# A nanobody against the UPF0235 protein HND53_08985

The target was HND53_08985, a UPF0235 family protein from Pseudomonadota, represented by a 96-residue chain that may be one domain of it. The site centred on its strand from Glu67 to Ser70 and the following loop, Gly71 to Leu73, with Leu80 and Lys82 on another strand and Asn45 in a helix.

Target sequence: MSFYDWQDKNLLLKLHVQPRAKENSIVGIYNDNLKLKIKSPPVENKANKEIASYLAKEFSVTKSNVELISGQLNRDKKFLVKGVNVLPEWFKDLTE

Starting nanobody: EVQLVESGGGLVQAGGSLRLSCVASGITGGLRNAAWYRQPPGNERDWVATIFGTLTFYADSVKGRFTVSRDNAKNTLYLQMNSLEPEDTATYYCWDNDYDIWGQGTLVTVSS

Folding the sequences together gives this model.
Amino acid sequence: MSFYDWQDKNLLLKLHVQPRAKENSIVGIYNDNLKLKIKSPPVENKANKEIASYLAKEFSVTKSNVELISGQLNRDKKFLVKGVNVLPEWFKDLTE
Amino acid sequence: EVQLVESGGGLVQAGGSLRLSCVASGITGGLRNAAWYRQPPGNERDWVATIFGTLTFYADSVKGRFTVSRDNAKNTLYLQMNSLEPEDTATYYCWDNDYDIWGQGTLVTVSS
Repeated sequence: MSFYDWQDKNLLLKLHVQPRAKENSIVGIYNDNLKLKIKSPPVENKANKEIASYLAKEFSVTKSNVELISGQLNRDKKFLVKGVNVLPEWFKDLTE
Repeated sequence: EVQLVESGGGLVQAGGSLRLSCVASGITGGLRNAAWYRQPPGNERDWVATIFGTLTFYADSVKGRFTVSRDNAKNTLYLQMNSLEPEDTATYYCWDNDYDIWGQGTLVTVSS
């Protein structure tokens, strides 16, 4: 139903990932998932590592606090962001 | 060399239970960030459960029935599967996120 779920300060995000984009960006919501464009080639560890790095920057947490939970081989992925204290504007815009 | 070996699969009737094991060898401290996936016959590999440190996560289809756990002393990841349904029939794979390695899989067949 929703692209996100909270467990205290830990944020679980459901993503639909579009690889091979010109730049990393949040596009909006697609089928109840947060649609994310990423520069990396499709699938594999490169894409997952770039998503983790991007989310870490967006939520102002260290990269070790962002982990792939599900969807290692799929474009539909779940990531956990631990210790969230600050929300990016796009998150507030999509969840208000 | 680094290897993951799954075991514990087999034939079980609906409503039954199985416990899968995944043993990591060649790795000190492996399977801290690890997951179970499954591939039903003729389908893609789907996520089942993840362990990340002390946190666990489950696909909706298995919540309340499956439990993932880890024994650090044995370097082993477990999947306890209860109340099995025919839809749980699949080859189950263990994956270590930190090393990005997969096991060879263990077949689970659930009959009606």

Residues are numbered sequentially along each chain, without an antibody numbering scheme. However plausible, the structures and binding effects described here were computed, never measured. Each variant carried one replacement in the binder and was compared with the template, the best design up to that point.

## CDR1 and CDR2 along the target strand

For the T50I variant, binding was expected to be weaker than the template's. The binder's Thr50, in CDR2, had packed against target Ile69 and hydrogen-bonded to its backbone, whereas the variant could not be placed with confidence. Isoleucine is branched like threonine but has no hydroxyl, which suggested that this group mattered.

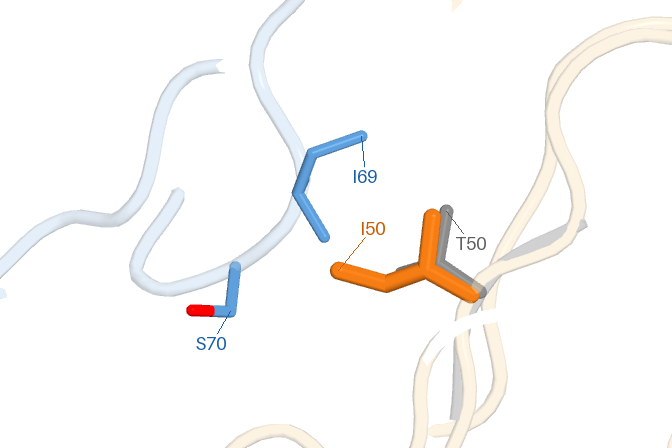
T50I laid onto the template's pose near Ile69 and Ser70, with the old side chain gray, the new one orange and target residues blue. These views use one predicted model apiece and draw its polar contacts as dashes; the text follows the consensus of the predictions, so the two can differ.

Checked in silico, N33K looked like a wash. Asn33, in CDR1, had only grazed target Glu67, while lysine packed against it and formed a salt bridge. Exposed ion pairs often barely repay the cost of shedding water, which may explain why the template was unchanged.

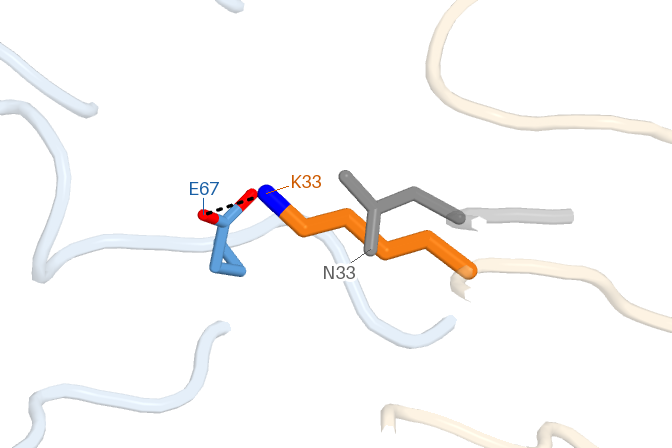
N33K beside target Glu67.

Owing to T50W, the complex was predicted to weaken. Threonine's contacts with target Ile69 gave way to an uncertain binding mode, perhaps because the indole was too bulky to lie so close to the strand.

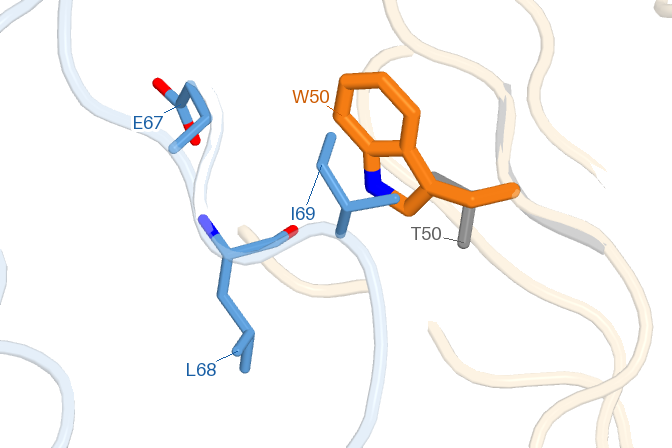
T50W overlaid on the template's pose, with target Glu67, Leu68 and Ile69.

With L55F, we would expect weaker binding than the template's. Leu55, in CDR2, had lightly brushed target Leu80. Phenylalanine yielded no reliable pose, so even this marginal position seemed sensitive to side-chain shape.

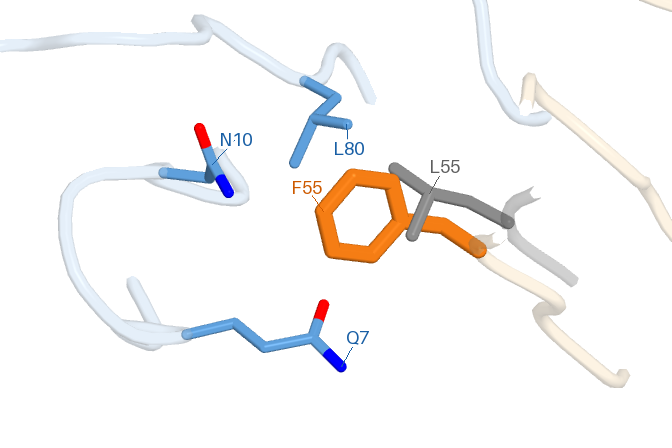
L55F with target Gln7, Asn10 and Leu80.

In the calculations, T50F looked like a downgrade. A phenyl ring could not supply a side-chain hydrogen bond to target Ile69 and probably needed more room than threonine. No dependable arrangement emerged.

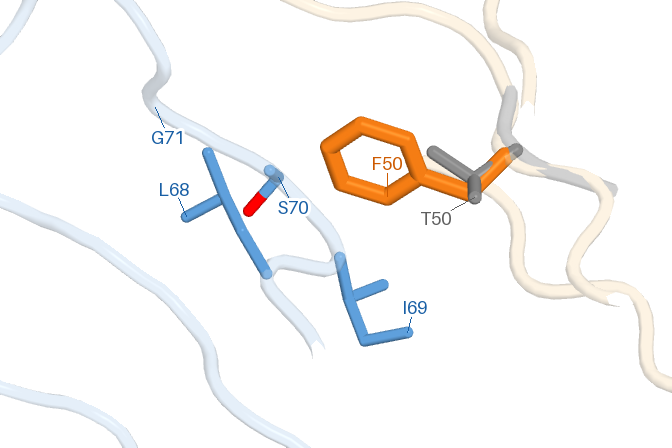
T50F laid onto the template's pose, beside target Leu68 to Gly71.

T50G weakened the modelled complex and left its pose in doubt. Glycine removed the side chain that had packed on target Ile69, so excess bulk could not be the whole explanation at this position.

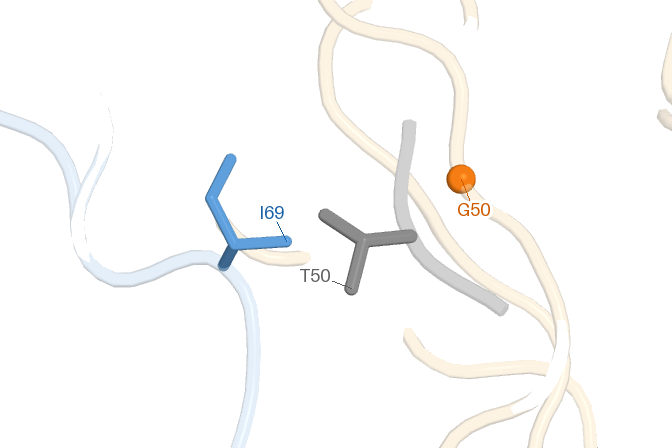
T50G next to target Ile69.

For the T50D variant, predicted binding fell below the template's, again without a trustworthy pose. Aspartate is small and polar, but its carboxylate cannot donate a hydrogen bond and is costly to bury. It was probably a poor substitute for threonine against target Ile69.

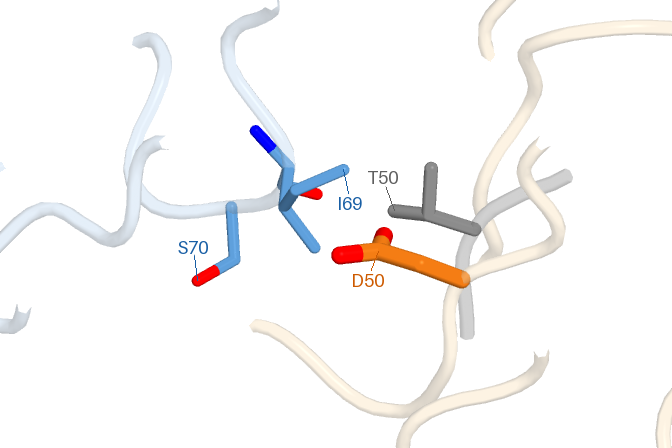
T50D overlaid on the template's pose, near target Ile69 and Ser70.

On computation, F52W looked like an upgrade. Phe52, in CDR2, had packed against target Glu67, Leu80 and Lys82. Tryptophan kept those partners and reached Asn65 and Val66, plausibly gaining from the wider coverage. This variant became the template.

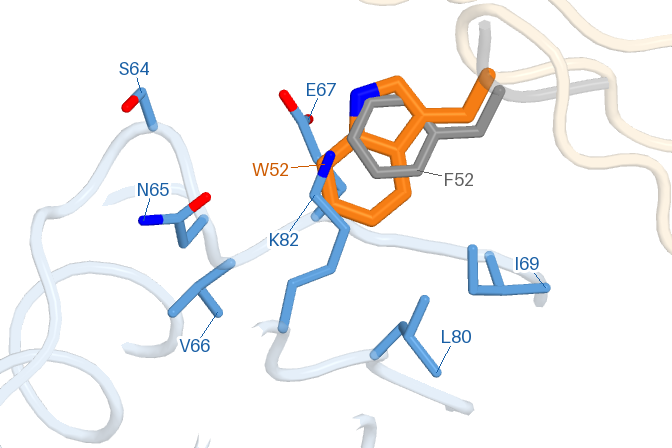
F52W with target Ser64 to Glu67, Ile69, Leu80 and Lys82.

## CDR1 away from the contact surface

Owing to G29F, the complex was predicted to strengthen greatly. Neither glycine nor phenylalanine at this CDR1 position touched the target consistently, so contacts did not explain the gain. Replacing a flexible glycine may have steadied the loop. Phe29 joined Trp52 in the template.

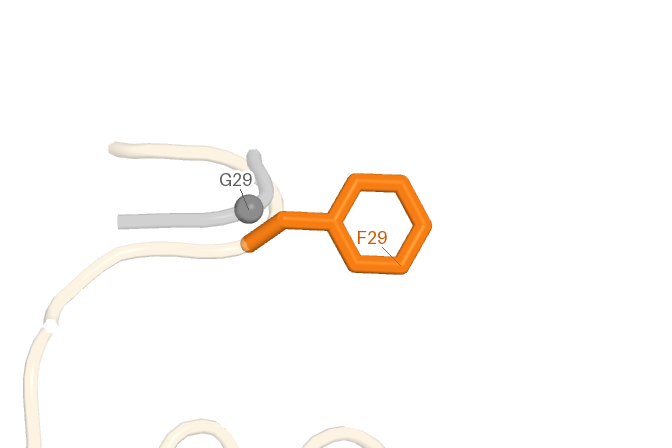
G29F, with no target residue close enough to be drawn.

## The surface around target Glu67, Ile69 and Leu80

For the L55D variant, binding was expected to be far weaker than the template's. The binder's Leu55 now lay in glancing contact with target Asn10, Leu80 and Lys82. Aspartate might have paired with that lysine, but no convincing pose was found. Together with L55F, this suggested a preference for an aliphatic side chain.

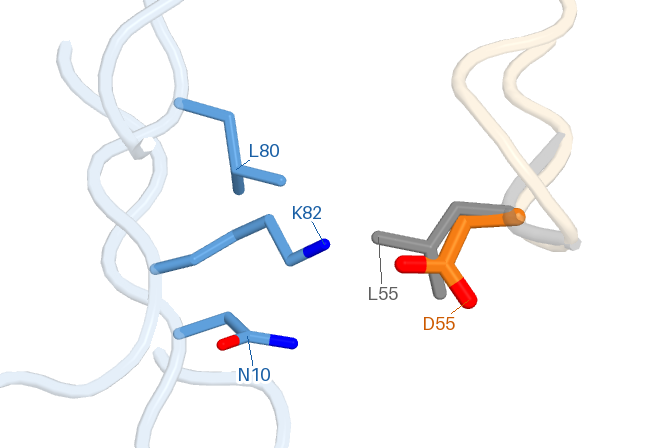
L55D laid onto the template's pose, with target Asn10, Leu80 and Lys82.

Checked computationally, F57W looked like a major downgrade. Both rings at this CDR2 position packed against target Ile69 and Leu80, so the contacts left the loss unexplained. The larger indole may have fitted this hydrophobic patch less comfortably.

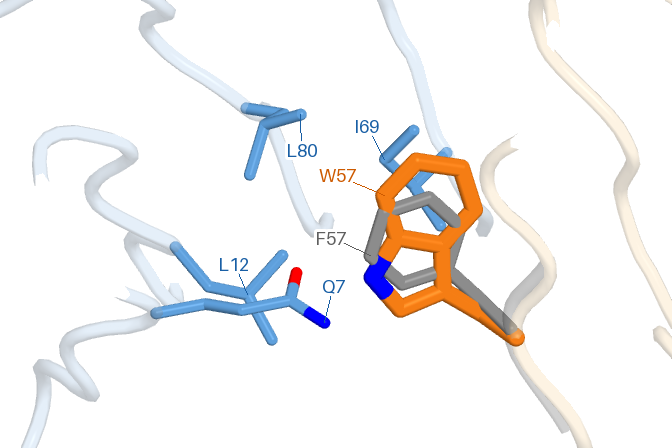
F57W with target Gln7, Leu12, Ile69 and Leu80.

W52L strengthened the modelled complex. Leucine kept tryptophan's packing on target Glu67, gave up Asn65, Val66, Leu80 and Lys82, and picked up Ile69. Elsewhere, the binder's Arg32 gained a salt bridge to Glu67, though it also approached the like-charged Lys82. Binder Asn33 gained a hydrogen bond to the backbone of target Leu68, while framework Trp47 stopped packing on Ile69.

Tryptophan had improved on phenylalanine, so smaller was not simply better. Leucine may instead have allowed a different fit, with CDR1 settling against the strand. Leu52 was carried forward with Phe29.

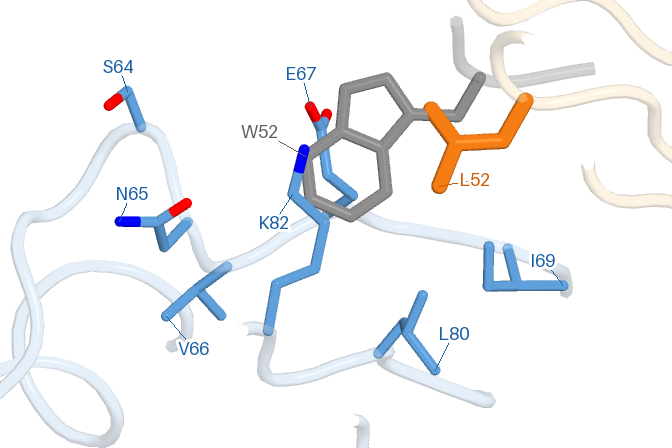
W52L with target Ser64 to Glu67, Ile69, Leu80 and Lys82.

With L52R, we would expect much weaker binding than the template's. Leucine had packed on target Glu67 and Ile69, whereas arginine left the pose unresolved. Although opposite in charge to Glu67, it probably suited this partly nonpolar surface poorly, with target Lys82 and binder Arg32 nearby.

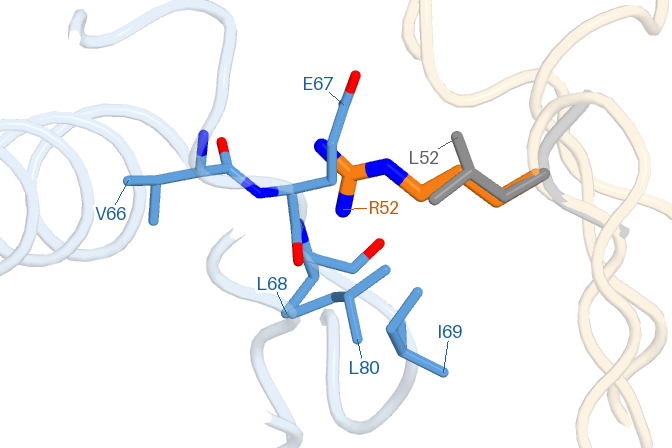
L52R overlaid on the template's pose, with target Val66 to Ile69 and Leu80.

In silico, T50M looked like a severe downgrade, with no well-defined pose. Methionine's flexibility apparently could not make up for threonine's hydrogen bond and compact fit against target Ile69.

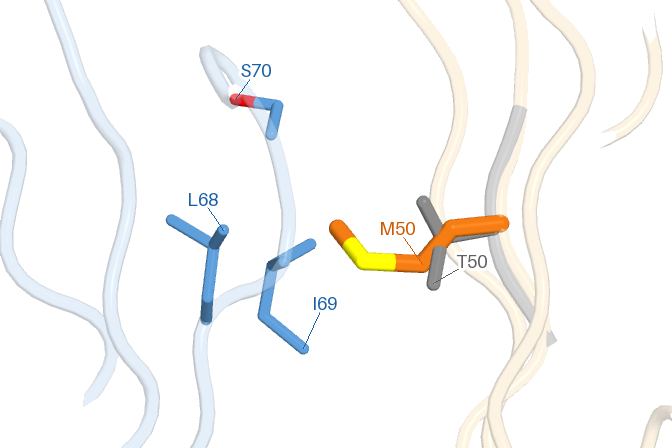
T50M laid onto the template's pose, near target Leu68, Ile69 and Ser70.

Owing to N33L, the complex was predicted to weaken sharply. In this template, the binder's Asn33 hydrogen-bonded to target Glu67 and the Leu68 backbone, while leucine merely skimmed those residues and Ile69. Binder Arg32 lost both its salt bridge and its proximity to Lys82, and Trp95 stopped packing on Leu68, although Trp47 regained its packing on Ile69. Lysine had been tolerated in the starting design, so the likely problem was losing a side chain able to donate hydrogen bonds.

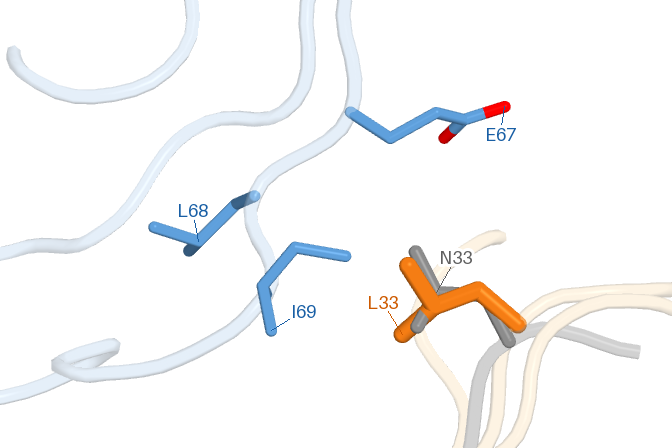
N33L with target Glu67, Leu68 and Ile69.

For the L52E variant, predicted binding was far below the template's. Glutamate packed on target Glu67 and Ile69, as leucine had, and added a salt bridge to Lys82. It also put a negative charge beside Glu67, and that repulsion, along with the cost of shedding water, probably outweighed the bridge.

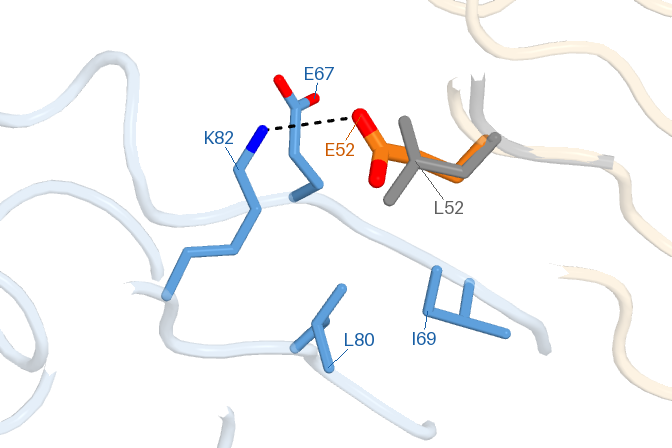
L52E with target Glu67, Ile69, Leu80 and Lys82.

## The whole interface

The best design carried G29F and F52L, the latter reached by way of tryptophan. It had a confidently modelled interface and was predicted to bind far better than the starting nanobody.

Final sequence: EVQLVESGGGLVQAGGSLRLSCVASGITFGLRNAAWYRQPPGNERDWVATILGTLTFYADSVKGRFTVSRDNAKNTLYLQMNSLEPEDTATYYCWDNDYDIWGQGTLVTVSS

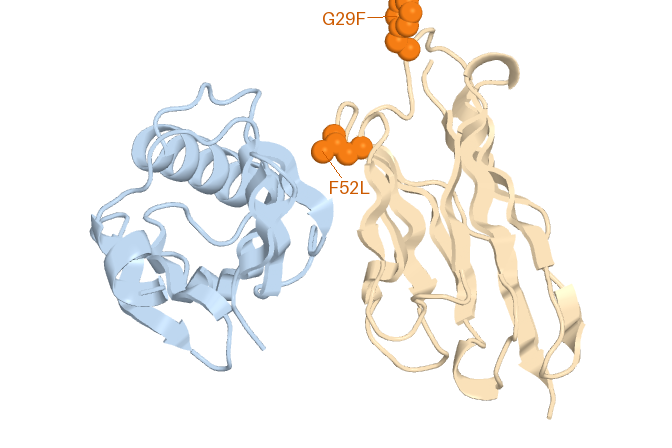
The final complex, with the target pale blue, the binder pale orange and side chains that differ from the start as orange spheres.

Several contacts came from binder positions that were never varied, so their preferences remained untested. Framework Trp47 hydrogen-bonded to the target's Ile69 backbone and Tyr37 to that of Gly71 and Gln72, while Arg45 and Trp102 packed on Leu73. In CDR3, Trp95 packed on target Leu68 and Gln72, and Asp100 hydrogen-bonded to Asn45 and Gln72.

The predictions favored a binder that met the target strand's backbone with small polar side chains, Thr50 at Ile69 and Asn33 at Leu68, with Arg32 paired to Glu67. Around target Ile69 and Leu80 they favored closely fitted hydrophobic residues, Leu52, Leu55 and Phe57, supported by Phe29 away from the interface. They disfavored every tested substitute for Thr50, leucine at 33, charge at 52, aspartate or phenylalanine at 55, and tryptophan at 57.